Fitting a minibinder to a strand of dTDP-4-dehydrorhamnose 3,5-epimerase

A phenylalanine sits in the middle of this site, on a target strand whose backbone is open to pairing with a strand from another protein. The target is dTDP-4-dehydrorhamnose 3,5-epimerase from a Gammaproteobacteria bacterium, and the binder is a 66-residue minibinder. All structures and binding outcomes here are computed, and none has been measured at the bench.

Target sequence: MDIVNLGIPDVKILKPVRHNDQRGFFSEIFSQPTLKAAGLQLDIVQENFAFSIQQNTIRGLHYQAPPYAQDKLIQVVRGAIFDVALDLRKGSPWFGQFVSAEISADNWNQILVPAGFAHGLCTLEPNTAVIYKVTAPYSPEHEGGICWDDPDLQIPWPISPQDALLSDRDQAMPHLSELDSPFDYARLTP

Starting binder: DDSDKPYIITVPFEFRGKTRKVTIPYPKKNVSATAKIRKKKNGIYYLRVTVYDPDGNTSNYKFRLD

This is the structural model for those sequences.
Amino acid sequence: MDIVNLGIPDVKILKPVRHNDQRGFFSEIFSQPTLKAAGLQLDIVQENFAFSIQQNTIRGLHYQAPPYAQDKLIQVVRGAIFDVALDLRKGSPWFGQFVSAEISADNWNQILVPAGFAHGLCTLEPNTAVIYKVTAPYSPEHEGGICWDDPDLQIPWPISPQDALLSDRDQAMPHLSELDSPFDYARLTP
Amino acid sequence: DDSDKPYIITVPFEFRGKTRKVTIPYPKKNVSATAKIRKKKNGIYYLRVTVYDPDGNTSNYKFRLD
């Protein structure tokens, strides 16, 4: 398992090893001991599956507020996504800044989006299957979000806006300038 | 050994006829960067820097200029 930081270092790319033979491969895709040895504490309590029939499907940007804040470990088992993590931690050196990555079955990579970030994705292929692990259960009373096409963010989604497929909820999210973020940056955050 | 120390990226740009620069700590070398000046409706200028790493990941930073 290789673990590397992105430009906002709390956001990480994980690359599980694939052990190939003539049948395919075996891969250990999640191991608490391996992650703890790398200094990561991910107390996974729920795993979700999202299947998107069409490419250009946008989900996000989403978060859950404390005390139901979530770390998210995201993997693509079929297809590919353009994945975005936006820093919402008040007092962060990176507040209102974001990272992106392609996460795909072909790359066999994962992205760790910590609590305090808004998460969004755009599917790059039809029939894209995403599995993600979270450190707090679903809490609809603590859901929040940021508008996917916020003009101050100008997230470089790899699609034309007229082609984007979003839920009604995701279209109705506030802009970052309208949000009083529920997250505070801690000085002792690793 | 400082293997955990980030690399420092220096990104030059032109603003109001003067060459300026920003520095960005980044965990990988061999990156490219773009810098674009943005004026918000309130008249404040910002620099948007996008860093592209060799793995195709991007990081997007914002610096207030005035």

That phenylalanine is the target's Phe98. The binder's fifth strand lies alongside it, with Thr58, Asn60 and Lys62 making backbone hydrogen bonds to target Ser100, Phe98 and Gln97, respectively. On one flank, binder Tyr26, Pro27, Asn57, Ser59 and Tyr61 gather around target Leu6 and Gly7. On the other, binder Arg38, Lys40 and Arg48 meet the target loop from Asp152 to Gln154. Every replacement is in the binder, and each trial is made on the current lead, the best design up to that point.

Trial 1. The Asn57Asp variant is predicted to bind the target far less tightly than the starting design. Asn57, on the fifth strand, rests against target Leu6 and Ala101, whereas the variant cannot be placed on the target with confidence. Aspartate is almost the same shape as asparagine, so the likely cost is in holding a charge against nonpolar neighbours. The starting design remains the lead.

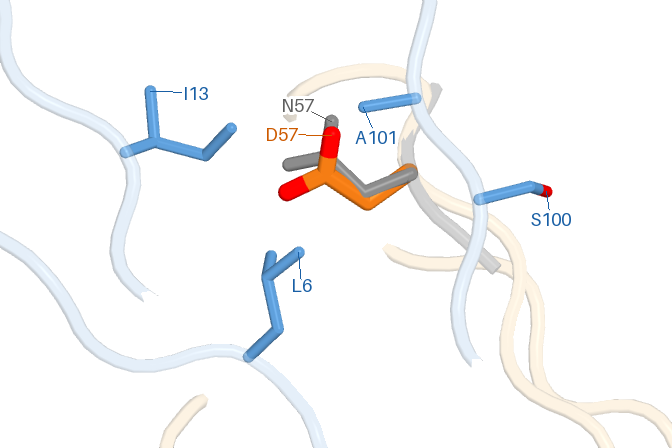
Asn57Asp laid onto the earlier pose near target Leu6, Ile13 and Ala101, with the old side chain gray, the new one orange and target residues blue. Dashes in these pictures mark polar contacts in a single prediction; the text goes by what most predictions agree on, which may be fewer bonds.

Trial 2. For Tyr26Trp + Ser59Glu + Lys62Tyr, the prediction is severely weakened binding. In the lead, Tyr26 on the second strand and Ser59 both touch target Gly7, the serine also hydrogen bonding to its backbone, while Lys62 pairs with Gln97. No reliable pose emerges for the variant. Larger side chains may crowd the close approach to the glycine, but the replacements cannot be judged separately, and none is kept.

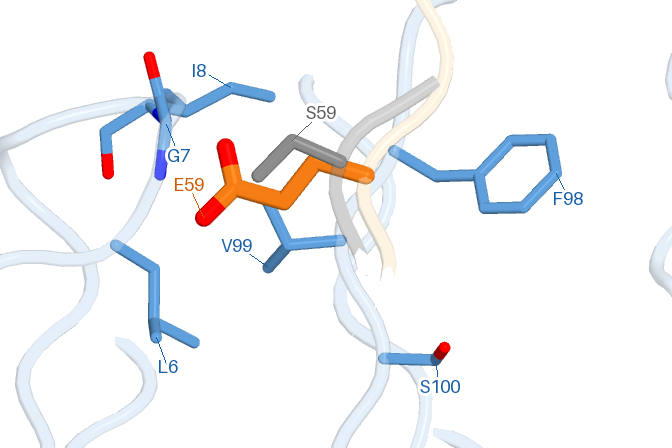
Ser59Glu laid onto the earlier pose among target Leu6, Gly7, Ile8 and Val99.

Trial 3. In terms of predicted binding, Asn60Thr + Tyr61Phe + Lys62His is badly impaired. The fifth strand stays paired: Thr60 keeps the contacts with target Phe98, and His62 even adds a hydrogen bond to Gln97. Phe61 still lies against Gly7 and Trp94 and now touches Gln97, but without a hydroxyl it loses the hydrogen bond to the Gly7 backbone. That is a plausible cause, though not an isolated one. The lead is unchanged.

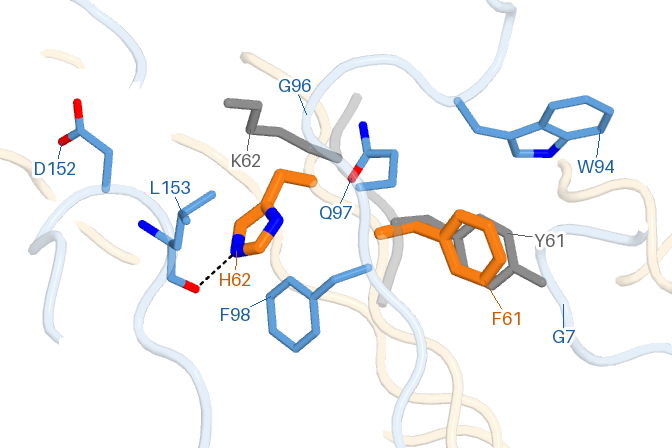
Tyr61Phe and Lys62His beside target Gly7, Trp94, Gln97 and Phe98.

Trial 4. Following Pro27Ala + Lys62Arg, predicted binding is sharply reduced. Pro27, in a binder loop, covers target Asn5 and Leu6, and alanine offers less surface and less backbone rigidity. Arginine preserves the charge at position 62. With the variant's placement uncertain, there are no new contacts to compare, and both replacements are dropped.

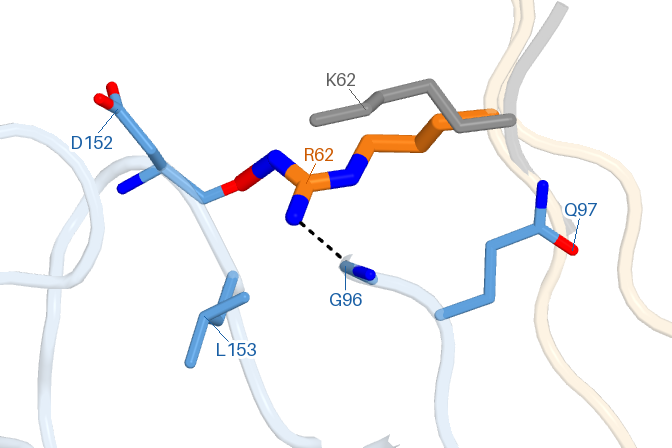
Lys62Arg near target Gly96, Gln97 and Asp152.

Trial 5. The Lys28Ser + Lys40Arg + Asn57Met variant is expected to bind much less tightly than the lead. Ser28 gives up a glancing loop contact with target Val4. On the third strand, Arg40 trades the lysine's salt bridge with Asp152 for packing and a hydrogen bond to that residue's backbone. Met57 keeps Leu6 and reaches Ile13 instead of Ala101. Tyr61 gains contact with Gln97, but Lys62 loses its backbone bond there, which may mean the strand pairing frays. The set is discarded.

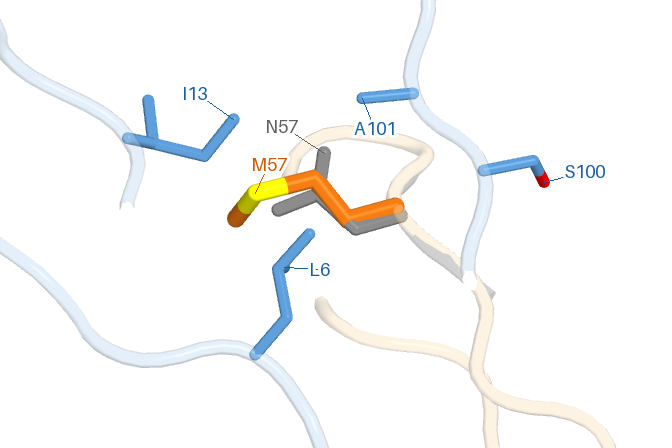
Asn57Met among target Leu6, Ile13, Ser100 and Ala101.

Trial 6. With Arg38Phe + Asn60Asp + Tyr61Trp, the computed verdict is much weaker binding. The changes remove the third-strand arginine that hydrogen bonds to target Gln154, put a charge beside Phe98, and exchange the tyrosine that bonds to Gly7 for a bulkier ring. Any of these could do harm, and the model finds no convincing arrangement to tell them apart. The starting design stays.

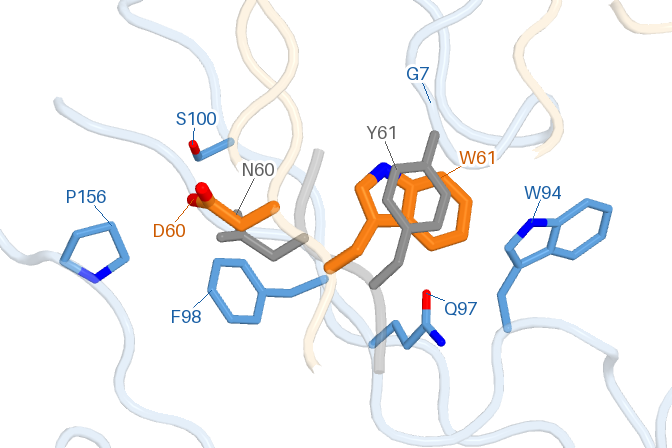
Tyr61Trp and Asn60Asp near target Gly7, Trp94, Phe98 and Pro156.

Trial 7. As for Asn60Phe, predicted binding is improved. The backbone pairing and side-chain contact with target Phe98 persist, and the new ring extends to Pro156. Aromatic rings pack well against both phenylalanine and proline, so covering this nonpolar patch probably outweighs the loss of a hydrogen bond between binder Thr58 and target Ser100. This variant becomes the current lead.

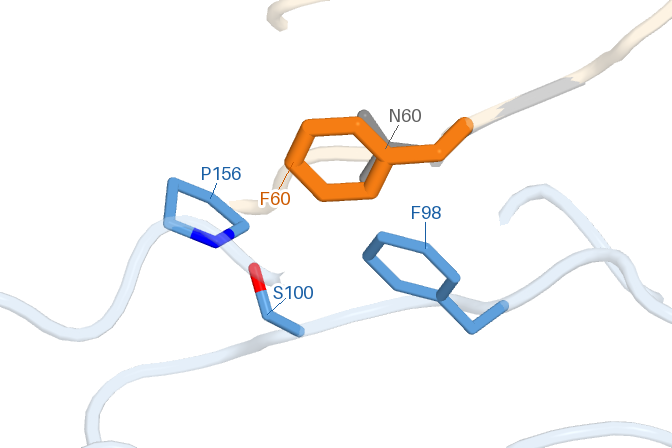
Asn60Phe with target Phe98, Ser100 and Pro156.

Trial 8. After Lys62Arg alone, predicted binding is essentially unaltered. Arginine keeps the backbone hydrogen bond to target Gln97 but not the packing that lysine makes there in this lead. The main chain seems to do the work, which points to Pro27Ala as the likelier problem in trial 4, although that was on a different background. The lead keeps its lysine.

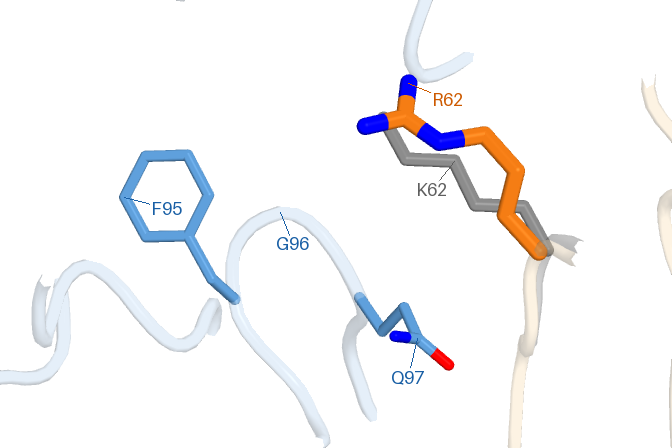
Lys62Arg next to target Phe95, Gly96 and Gln97.

Trial 9. The Ser59Lys variant is predicted to bind far more weakly than the current lead. Ser59 hydrogen bonds to the backbone of target Gly7, and with lysine there the complex has no dependable pose. Glutamate at this position was part of a similar result in trial 2, so the trouble is probably a long, charged side chain of either sign in a tight space. Serine stays.

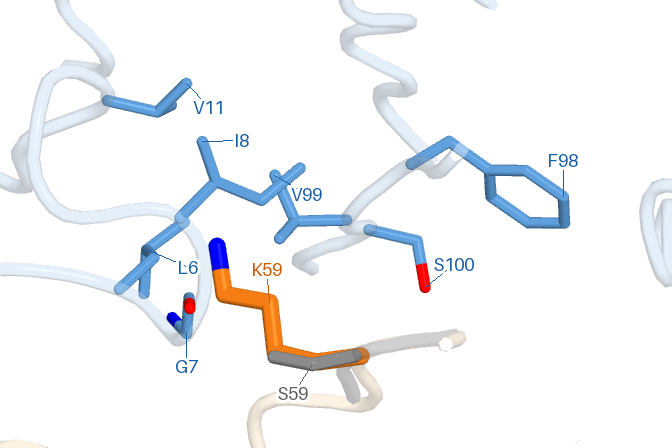
Ser59Lys laid onto the earlier pose among target Gly7, Ile8, Val11 and Val99.

Trial 10. For Phe60Trp, the prediction is weakened binding. Tryptophan makes the same backbone pairing with target Phe98 and lies against Phe98 and Pro156 just as phenylalanine does, so the contacts do not explain the drop. The larger ring may simply fit less well. Phe60 is retained.

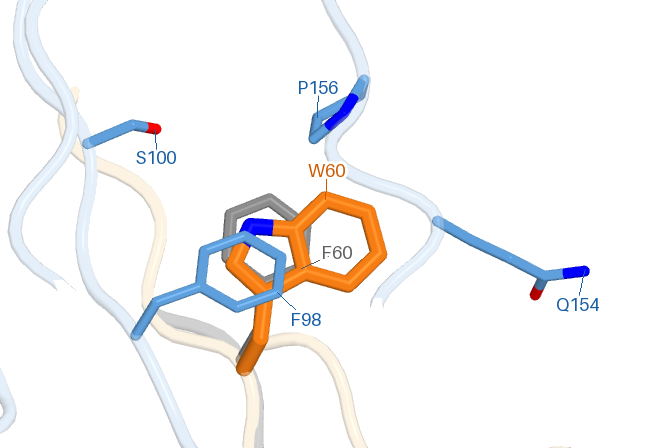
Phe60Trp beside target Phe98, Gln154 and Pro156.

Trial 11. Binding of the Lys40Arg + Arg48Tyr variant is modelled as greatly impaired. Arg40 forms a salt bridge with target Asp152, which Lys40 only leans against in this lead. However, Arg48 on the fourth strand hydrogen bonds to the backbone of Leu153 and Gln154, and tyrosine merely grazes Asp152. Lys62 also loses its packing on Gln97. Losing the arginine's hold on the loop is the likeliest explanation, though Arg40 cannot be cleared. Neither is adopted.

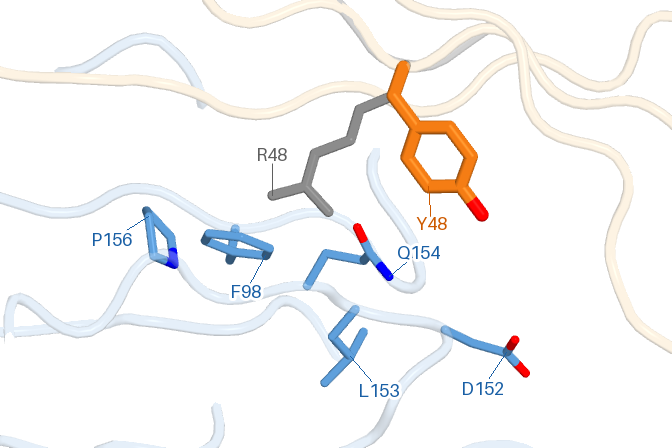
Arg48Tyr facing target Asp152, Leu153, Gln154 and Phe98.

Trial 12. Following Pro25Gln + Phe60Asp, expected binding falls steeply. Position 25, on the second strand, only brushes target Gly7 with either residue. Asp60 stays paired with Phe98 but no longer reaches Pro156, and it brings a charge to a nonpolar patch. That probably matters most, although removing the proline could also affect the fold. New contacts from binder Arg48 to Gln154 and from Asn57 to Ala101 do not compensate, and the lead stands.

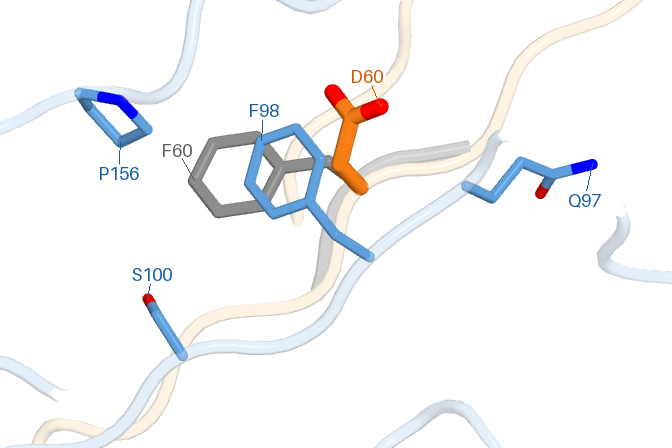
Phe60Asp near target Phe98, Ser100 and Pro156.

Trial 13. The Ile37Val + Ser59Ala + Lys62Arg variant is predicted to bind more tightly than the current lead. Position 37, on the third strand, has no lasting target contact before or after. Ala59 sits against Gly7 in place of the serine's hydrogen bond, so that bond is evidently dispensable. Arg62 keeps the backbone bond to Gln97 without the packing, and Lys40 regains its salt bridge with Asp152. Since Lys62Arg alone was neutral, the other replacements are likelier sources of the gain, but neither is isolated. All three are carried forward.

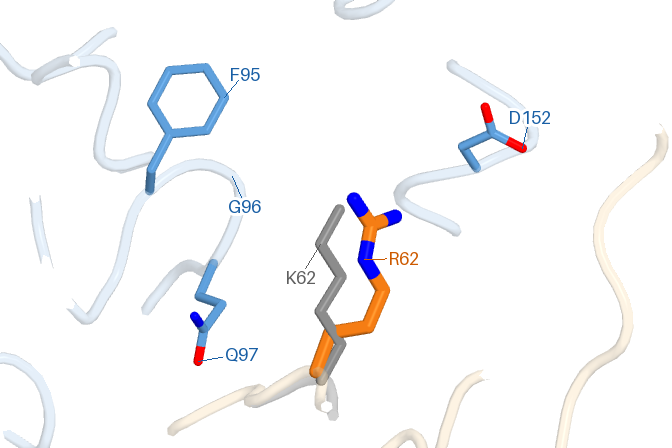
Lys62Arg with target Gly96, Gln97 and Asp152.

Trial 14. With Lys40Met + Ile44Arg, the computed verdict is stronger binding. Met40 lies against target Asp152 without the salt bridge, and position 44, on the fourth strand, stays out of steady contact. The notable change is in the binder's loop residue Lys41, which now hydrogen bonds to Asp152 through its backbone and also to His175 and Ser177. Arg48 lets go of the Gln154 backbone. The loop appears to settle into a better position, though it is unclear which replacement allows this. The pair enters the lead.

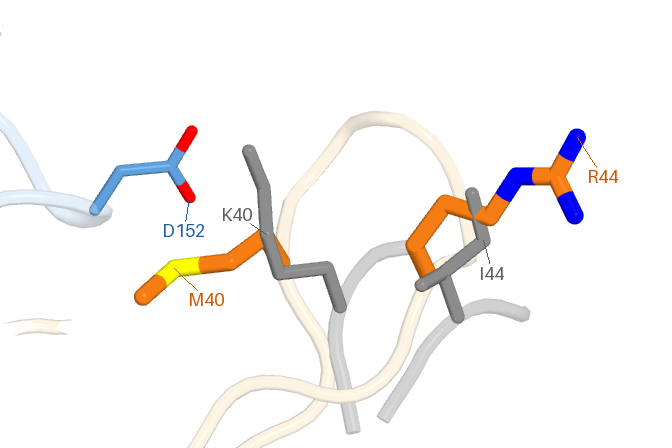
Lys40Met and Ile44Arg, shown with target Asp152.

Trial 15. For Arg38Ile + Met40Phe, predicted binding is about the same. Ile38 still touches target Gln154 but loses the arginine's hydrogen bonds to it and to the backbone of Pro151 and Asp152. Phe40 rests on Asp152 as methionine does. Binder Lys36 picks up a hydrogen bond to Gln154, perhaps making up some of the loss, while Pro27 slips off Asn5. The lead keeps Arg38 and Met40.

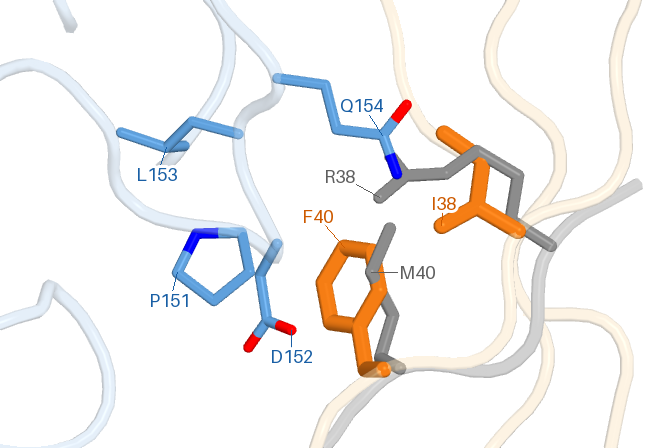
Arg38Ile and Met40Phe along target Pro151, Asp152, Leu153 and Gln154.

Trial 16. After Ala59Thr + Phe60Ile, predicted binding is reduced. Thr59 restores a hydrogen bond to the target's Gly7 backbone and adds contact with Val99, but Ile60 touches Phe98 without reaching Pro156. Arg48 and Arg62 gain bonds to the backbone of Gln154 and Gly96, respectively, while Arg38 loses its bond to Asp152 and Arg62 the packing it has on Gln97 in this lead. The loss of Pro156 fits the other results at position 60, though threonine may contribute. Neither replacement is kept.

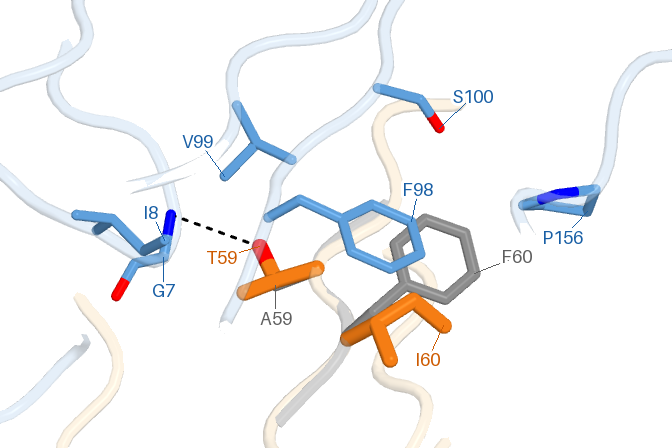
Phe60Ile and Ala59Thr near target Gly7, Phe98, Val99 and Pro156.

The best design overall comes from trial 14 and carries Ile37Val + Lys40Met + Ile44Arg + Ser59Ala + Asn60Phe + Lys62Arg. It is predicted to bind far better than the start, with a confidently modelled interface.

Final binder: DDSDKPYIITVPFEFRGKTRKVTIPYPKKNVSATAKVRKMKNGRYYLRVTVYDPDGNTAFYRFRLD

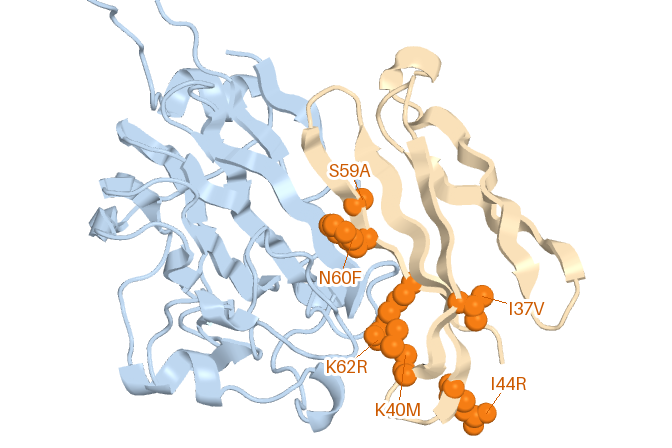
The whole final complex, with the target pale blue, the binder pale orange and the side chains that differ from the start as orange spheres.

The predictions favor a binder that pairs its backbone at positions 58, 60 and 62 with target Ser100, Phe98 and Gln97. Phenylalanine at 60, spanning Phe98 and Pro156, is the only gain isolated to one replacement. Position 59 is best kept small against Gly7, while 62 accepts lysine or arginine. On that flank, the favored designs retain Tyr26, Pro27, Asn57 and the hydrogen-bonding Tyr61, although only Asn57 is tested alone. Binder Asp55 keeps its salt bridge with target Lys15.

At the target's Asp152 loop, the models favor Arg48 bonding to the backbone and Lys41 reaching on to His175 and Ser177. Position 40 needs no salt bridge, and 38 and 40 together tolerate nonpolar side chains. The predictions argue against aspartate at 57, long charged residues at 59 and tryptophan at 60 and, less directly, against residues at 60 that are charged or fall short of Pro156.